# Antibody Fv variants against a BLUF domain protein from Sphaerotilaceae

Target sequence (residues written without a prefix): MLVRLVYASRARRDLSPHDLQDIVRRSREHNTVEGITGLLCHTDGVFIQVLEGSREAVNVRYKRIVADERHDQCTLIAYEEIGERRFAGWSMGQVNLHRLNPALLLKYGETQKLDPFRMTGRALTTLFEELVTAGAIECH

Starting Fv (heavy chain H: and light chain L:, each numbered sequentially): VH: QVQLQQPGAELVKPGASVRLSCKASGYDFTGFYIYWVRQRPGQGLQSIGGIFPLDGYKNFNERFKTKATLTVDKSSSIAYLQLNSLTSEDSAVYYCTREDHVHFNSYLAYWGQGTLVTVSA VL: DIQMTQTTSSLSASLGDRVTISCRASQDDEYSLNWYQQKPDGTVKLLIYYAKKLFSGVSSRFSGSGSGTDYSLTIKNLEQEDIATYFCQQSFLSKKTFGGGTKLEIK

All structures and binding effects here came from computation rather than measurement.

## Variant 1

H:Phe52 to Trp was paired with L:Ser32 to Arg. The phenylalanine had rested on the target's Glu29, His30 and Val33, while the serine grazed Arg70. The result was a large predicted loss, and the starting Fv remained the best design so far. The arginine formed salt bridges with Glu69 and Asp72, but the tryptophan lay against Arg25 and Arg26, perhaps too bulky for the original site.

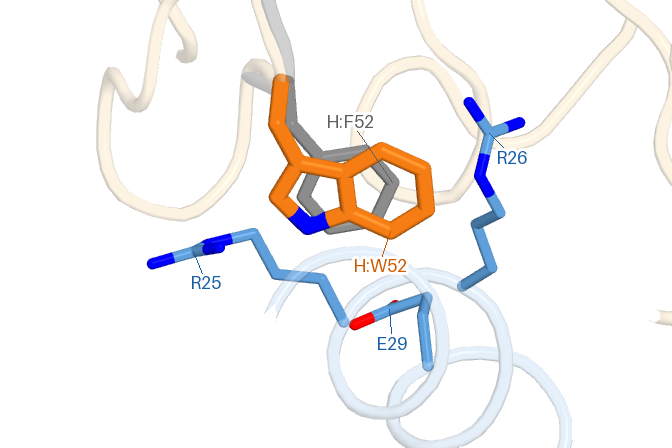
H:Phe52 to Trp near target Arg25, Arg26 and Glu29 (old binder overlaid on the new pose), with the old side chain gray, the new one orange and target residues blue. Throughout, dashed lines are the polar contacts of just the one model drawn; the text follows the consensus of the predictions, so the two can differ.

## Variant 2

H:Glu99 to Tyr, H:Val102 to Lys and L:Leu93 to Met came together. The glutamate had formed a salt bridge with Arg26, the valine touched Arg64, and the leucine lay against Asp19, Asp22 and Ile23. This variant ranked far lower and was dropped. It could not be placed reliably; removing an acid and adding a base near target arginines may have contributed.

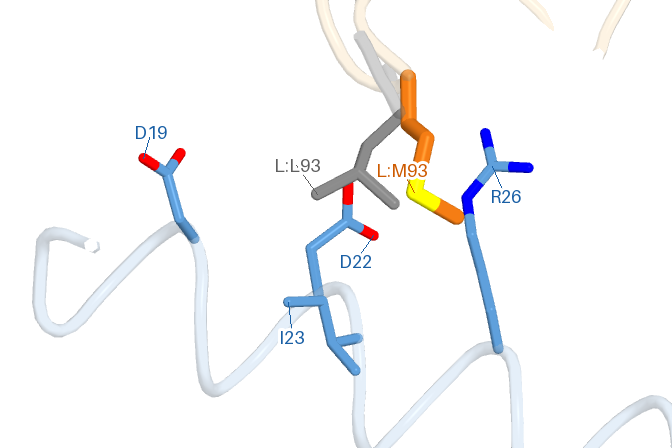
L:Leu93 to Met with target Asp19, Asp22, Ile23 and Arg26, overlaid on the earlier pose.

## Variant 3

H:Val102 to Trp and L:Tyr31 to Asp replaced residues touching Arg64 and Arg13, respectively. Predicted binding was reduced, so neither was kept. The pose shifted: the tryptophan met Ala67, the aspartate found no steady partner, and H:Asn105 lost Asp68. A large ring at H:102 may have displaced the CDR-H3 loop.

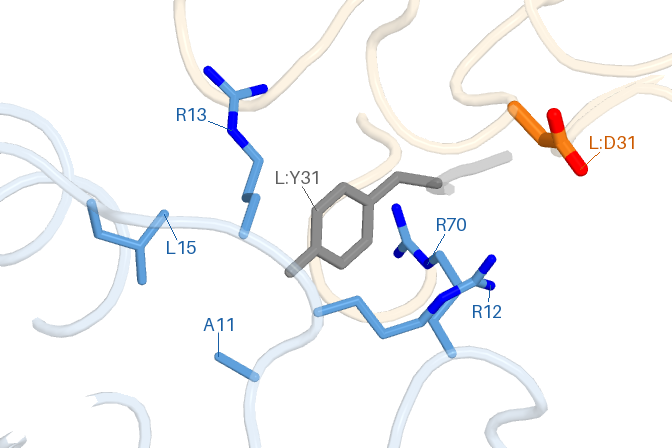
L:Tyr31 to Asp with target Ala11, Arg12, Arg13, Leu15 and Arg70.

## Variant 4

H:Tyr33 to Ala accompanied H:Glu99 to Leu. The tyrosine had contacted Arg26 and hydrogen-bonded to Glu29, and the glutamate had paired with Arg26. The mutations were predicted to destabilize the complex greatly and were discarded. No dependable pose emerged, plausibly because two small or nonpolar replacements left those charged target residues without polar partners.

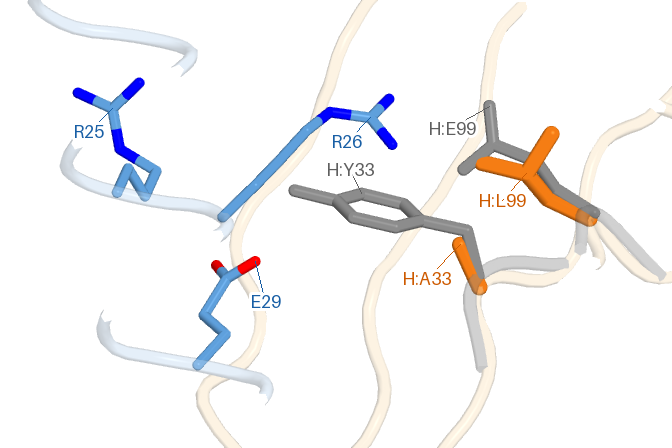
H:Tyr33 to Ala and H:Glu99 to Leu with target Arg25, Arg26 and Glu29, overlaid on the earlier pose.

## Variant 5

H:Tyr35 to Gln changed a hydrogen-bond partner of Arg26, and L:Glu30 to Asp shortened an acid that formed a salt bridge with Arg12. The pair ranked lower and was set aside. The aspartate switched its salt bridge to Arg70, the glutamine made no lasting contact, and H:Tyr33 came away from Arg26. The shorter side chains may have lacked reach.

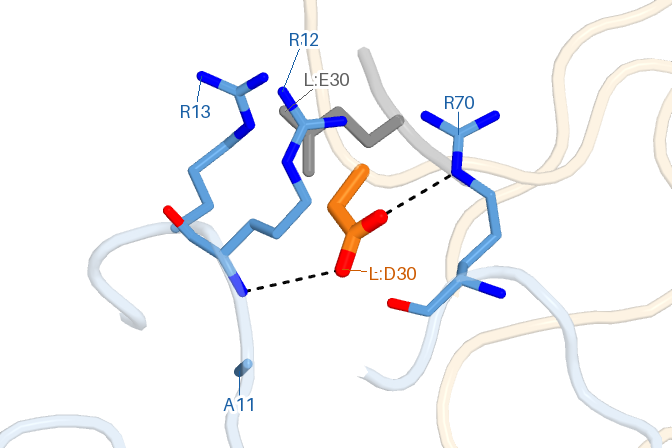
L:Glu30 to Asp with target Ala11, Arg12, Arg13 and Arg70.

## Variant 6

This variant combined H:Phe52 to Gln with L:Lys53 to Asn. The ring had covered Glu29, His30 and Val33; the lysine had touched Glu69 and hydrogen-bonded to the Ala67 backbone. A predicted loss ruled the pair out. The glutamine hydrogen-bonded to Glu29 and the Arg25 backbone, while the asparagine held no steady contact. The new bonds apparently did not repay the lost packing.

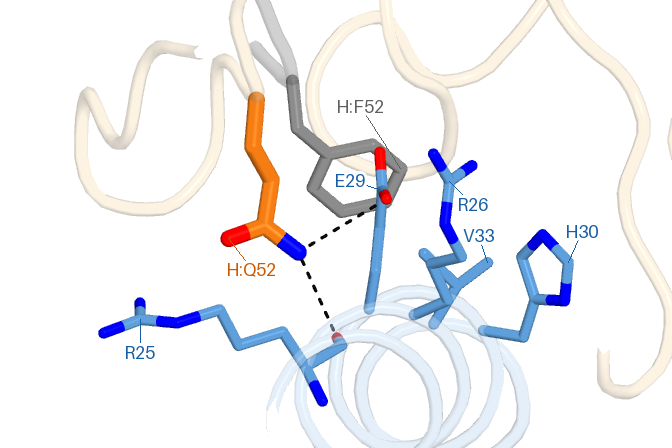
H:Phe52 to Gln with target Arg25, Arg26, Glu29, His30 and Val33.

## Variant 7

The mutations were H:Tyr35 to Lys, H:Asp55 to Tyr and H:His101 to Leu. The tyrosine and histidine had both contacted Arg26, and the aspartate had sat near the similarly charged Glu29. The set was predicted to be very harmful and was rejected. Its placement was uncertain, but a lysine facing Arg26 could have outweighed any relief of repulsion at Glu29.

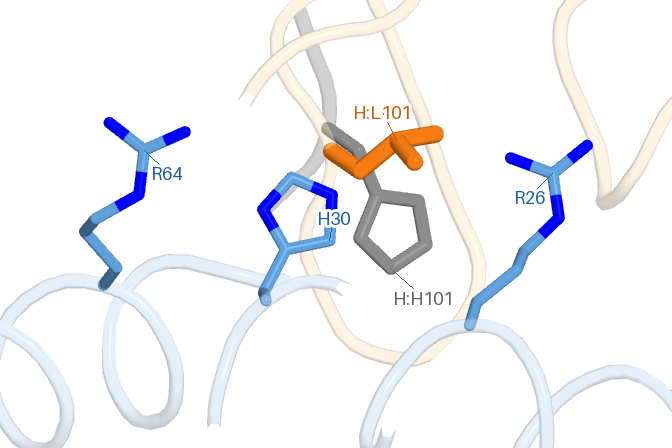
H:His101 to Leu with target Arg26, His30 and Arg64.

## Variant 8

H:Tyr57 to Ile, H:Asn105 to Asp and L:Lys95 to Tyr altered, in turn, a contact with Arg25, a hydrogen bond to Asp68 and a salt bridge with Asp19. Predicted binding was sharply reduced, and none was retained. No trustworthy pose was found. One possible cause was that the new aspartate, unlike asparagine, would repel Asp68 instead of donating a hydrogen bond.

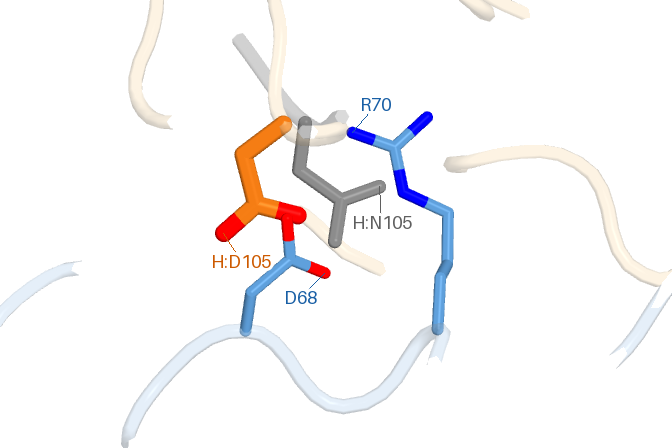
H:Asn105 to Asp with target Asp68 and Arg70.

## Variant 9

H:Gly31 to Phe, H:Tyr35 to Pro and L:Ser32 to Gly were tried together. The glycine had brushed His30 and Val33, the tyrosine had hydrogen-bonded to Arg26, and the serine had grazed Arg70. Ranking far lower, the variant was abandoned. Its binding mode was unresolved, though proline, which lacks a backbone amide hydrogen, may have distorted the strand carrying H:35.

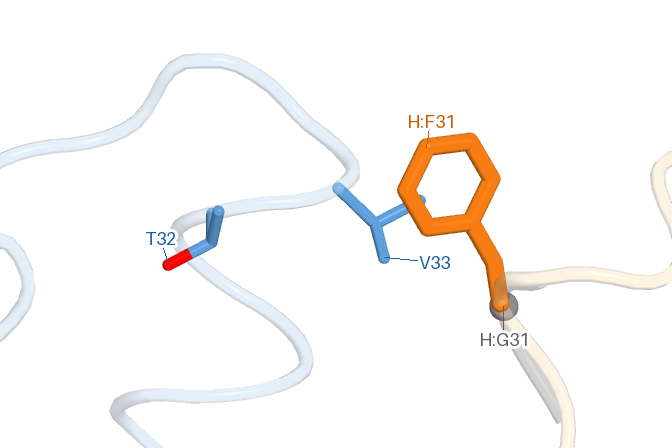
H:Gly31 to Phe with target Thr32 and Val33, overlaid on the earlier pose.

## Variant 10

H:Tyr33 to Trp enlarged the ring lying against Arg26 and Glu29, and L:Ser32 to Gln lengthened a residue at the edge of Arg70. A large predicted loss left the starting Fv in place. The variant had no reliable pose. Tryptophan lacks the tyrosine hydroxyl and may have been unable to preserve the hydrogen bond to Glu29.

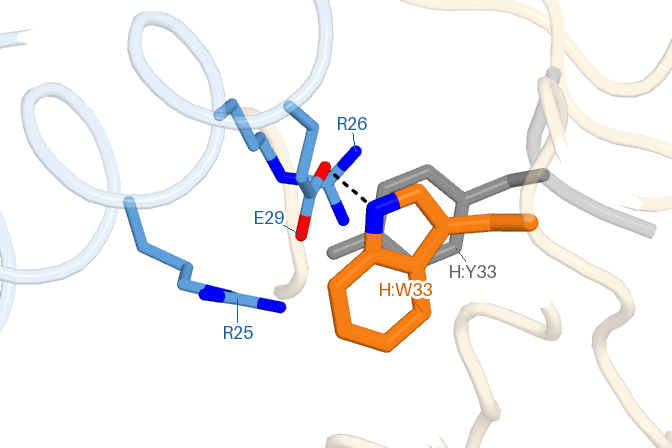
H:Tyr33 to Trp with target Arg25, Arg26 and Glu29.

## Variant 11

H:Val102 to Glu and L:Tyr31 to Gln put polar side chains where the originals had leaned on Arg64 and Arg13, respectively. The combination was predicted to be harmful and was not adopted. The glutamine hydrogen-bonded to Glu69, but the glutamate only skimmed Asp68 and formed no salt bridge with Arg64. H:Asn105 lost its hydrogen bond to Asp68, suggesting a disturbed CDR-H3.

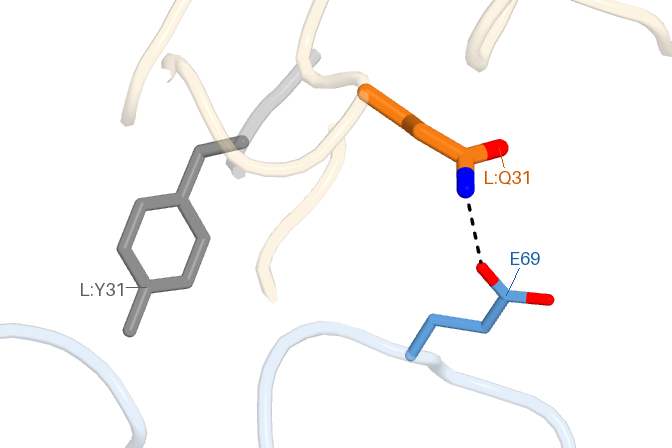
L:Tyr31 to Gln with target Glu69, the old binder overlaid on the new pose.

## Variant 12

H:Phe104 to Thr was combined with L:Leu93 to Ile. The phenylalanine had nestled among Ala11, Ile23, Phe47 and His71, and the leucine had touched Asp19, Asp22 and Ile23. The variant ranked lower and was dropped. The threonine reached only Ile23 and Phe47, probably underfilling this largely hydrophobic pocket, and the backbone hydrogen bond to Asp68 disappeared. The isoleucine lay against Ile23 and Arg26.

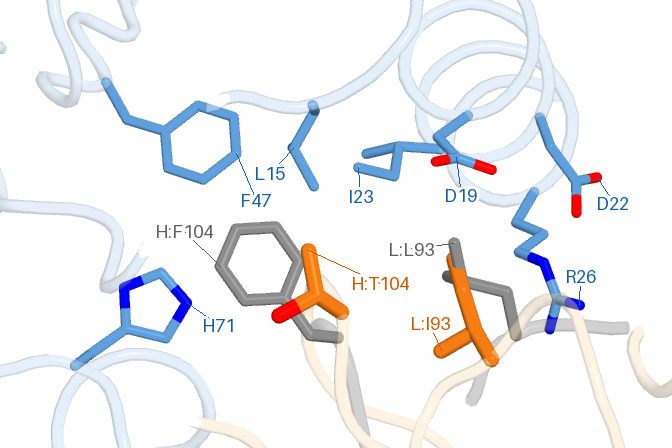
H:Phe104 to Thr and L:Leu93 to Ile with target Leu15, Asp19, Asp22, Ile23, Arg26, Phe47 and His71.

## Variant 13

H:Tyr33 to Trp returned, now with H:His101 to Gln. Both original residues had pressed against Arg26, and the tyrosine had also bonded to Glu29. Predicted binding was greatly reduced, so the starting Fv stayed. Again no pose was dependable. The similar outcome in variant 10 cast suspicion on the shared tryptophan, although it was never tested alone.

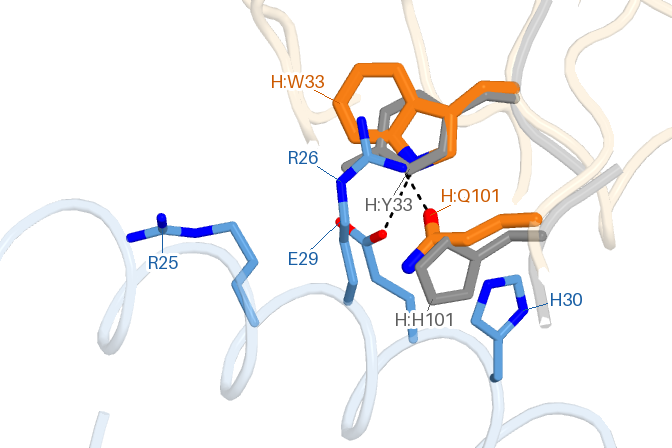
H:Tyr33 to Trp and H:His101 to Gln with target Arg25, Arg26, Glu29 and His30.

## Variant 14

H:His101 to Asp was paired with L:Lys95 to Arg. The histidine had rested on Arg26, and the lysine had formed a salt bridge with Asp19. A predicted gain made this the best design so far, and both mutations were carried forward. The aspartate formed a salt bridge with Arg26 and a hydrogen bond to His30, whereas the arginine had no steady contact. The likelier contributor was the negative charge, which leucine and glutamine had not supplied at H:101.

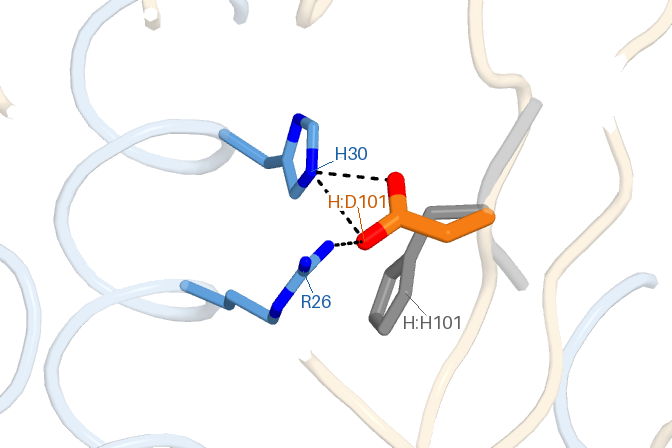
H:His101 to Asp with target Arg26 and His30.

## Variant 15

H:Phe52 to Leu, L:Tyr31 to Trp and L:Phe92 to Trp were added to variant 14. There, H:Phe52 had touched Glu29, His30 and Val33, L:Tyr31 Arg12 and Arg13, and L:Phe92 Arg13 and Asp19. The trio was predicted to destabilize the complex strongly and was discarded. The tryptophans met Arg12 and Leu15, respectively, the leucine lay on Arg25 and Glu29, and H:Tyr33 lost Glu29. Like the other H:52 replacements, leucine missed His30 and Val33, suggesting that phenylalanine fitted there best.

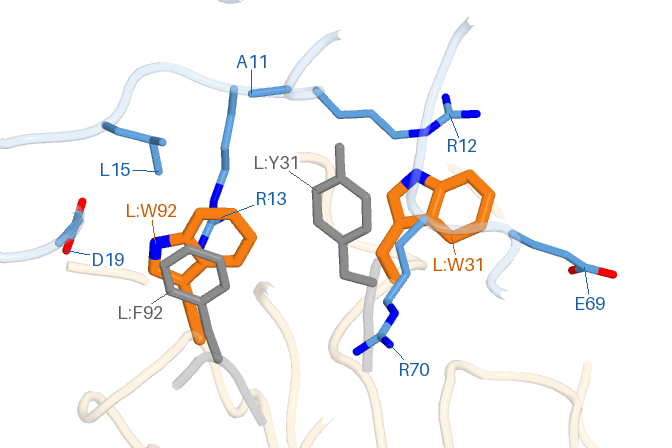
L:Tyr31 to Trp and L:Phe92 to Trp with target Ala11, Arg12, Arg13, Leu15, Asp19, Glu69 and Arg70.

## Variant 16

H:His103 to Leu came with L:Ser94 to Asp. In variant 14, the histidine had only grazed Tyr7, and the serine Asp22 and Arg26. Predicted binding was improved, and this became the best design so far. The aspartate formed salt bridges with Arg25 and Arg26, which plausibly outweighed its closeness to Asp22. The leucine lightly touched Tyr7, Ile23, Arg26, Ser27 and Gln49, leaving its share unclear.

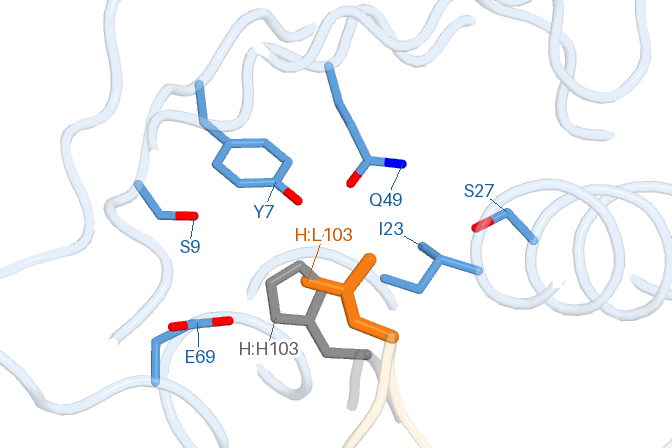
H:His103 to Leu with target Tyr7, Ser9, Ile23, Ser27, Gln49 and Glu69.

## Variant 17

H:Phe32 to Tyr, H:Val102 to Gly and H:Asn105 to Thr were added to variant 16. The phenylalanine had lacked a steady contact, the valine had touched Arg64 and Ile65, and the asparagine Asp68. The variant ranked higher, and all three were kept. The threonine hydrogen-bonded to Asp68 through both backbone and side chain and touched Arg70, while the tyrosine and glycine made only glancing contacts. H:Asp100 gained a salt bridge with Arg64, although H:Tyr35 lost its bond to Arg26. Glycine may have let the loop settle in a way that the larger H:102 replacements could not.

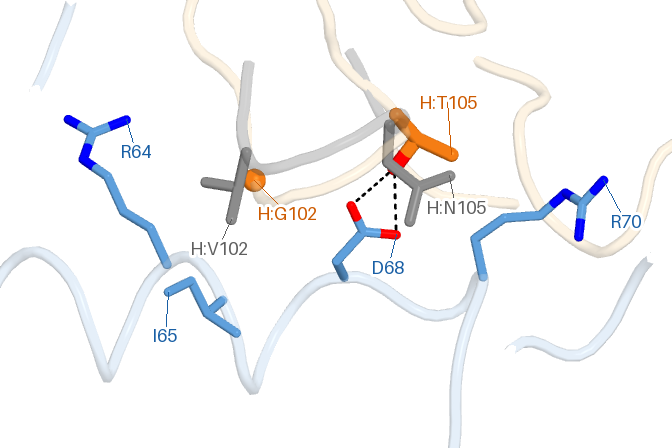
H:Asn105 to Thr and H:Val102 to Gly with target Arg64, Ile65, Asp68 and Arg70.

## The overall best design

Variant 17 ranked far higher than the starting Fv and had a confidently predicted interface. It carried H:Phe32 to Tyr, H:His101 to Asp, H:Val102 to Gly, H:His103 to Leu, H:Asn105 to Thr, L:Ser94 to Asp and L:Lys95 to Arg.

Final sequence: VH: QVQLQQPGAELVKPGASVRLSCKASGYDFTGYYIYWVRQRPGQGLQSIGGIFPLDGYKNFNERFKTKATLTVDKSSSIAYLQLNSLTSEDSAVYYCTREDDGLFTSYLAYWGQGTLVTVSA VL: DIQMTQTTSSLSASLGDRVTISCRASQDDEYSLNWYQQKPDGTVKLLIYYAKKLFSGVSSRFSGSGSGTDYSLTIKNLEQEDIATYFCQQSFLDRKTFGGGTKLEIK

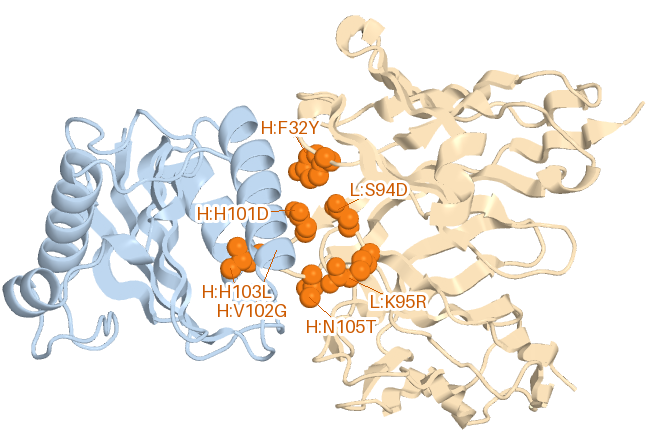
The final complex, with the target pale blue, the binder pale orange and side chains that differ from the start as orange spheres.

## What the target wants from a binder

Because mutations always came in groups, preferences at single positions were inferences. The predictions favored acids around the target's arginines: H:Glu99, H:Asp101 and L:Asp94 converged on Arg26, while H:Asp101 also reached Arg61, L:Asp94 Arg25, and H:Asp100 Arg64. Target acids took basic partners, with L:Lys53 at Glu69 and L:Arg95 at Asp19 in the final model.

In CDR-H3, the predictions favored hydrophobic H:Leu103 against Ile23 and Ile65, aromatic H:Phe104 among Leu15, Ile23, Phe47 and His71, glycine at H:102, and a neutral hydrogen-bond donor at H:105 facing Asp68. They also favored keeping H:Tyr33 at Glu29, H:Phe52 over His30 and Val33, and L:Tyr31 near Arg12.

Variants ranked lower when they replaced these aromatic rings or H:Tyr35, removed the H:Glu99 charge, enlarged H:102, or put a lysine toward Arg26 or an acid at H:105.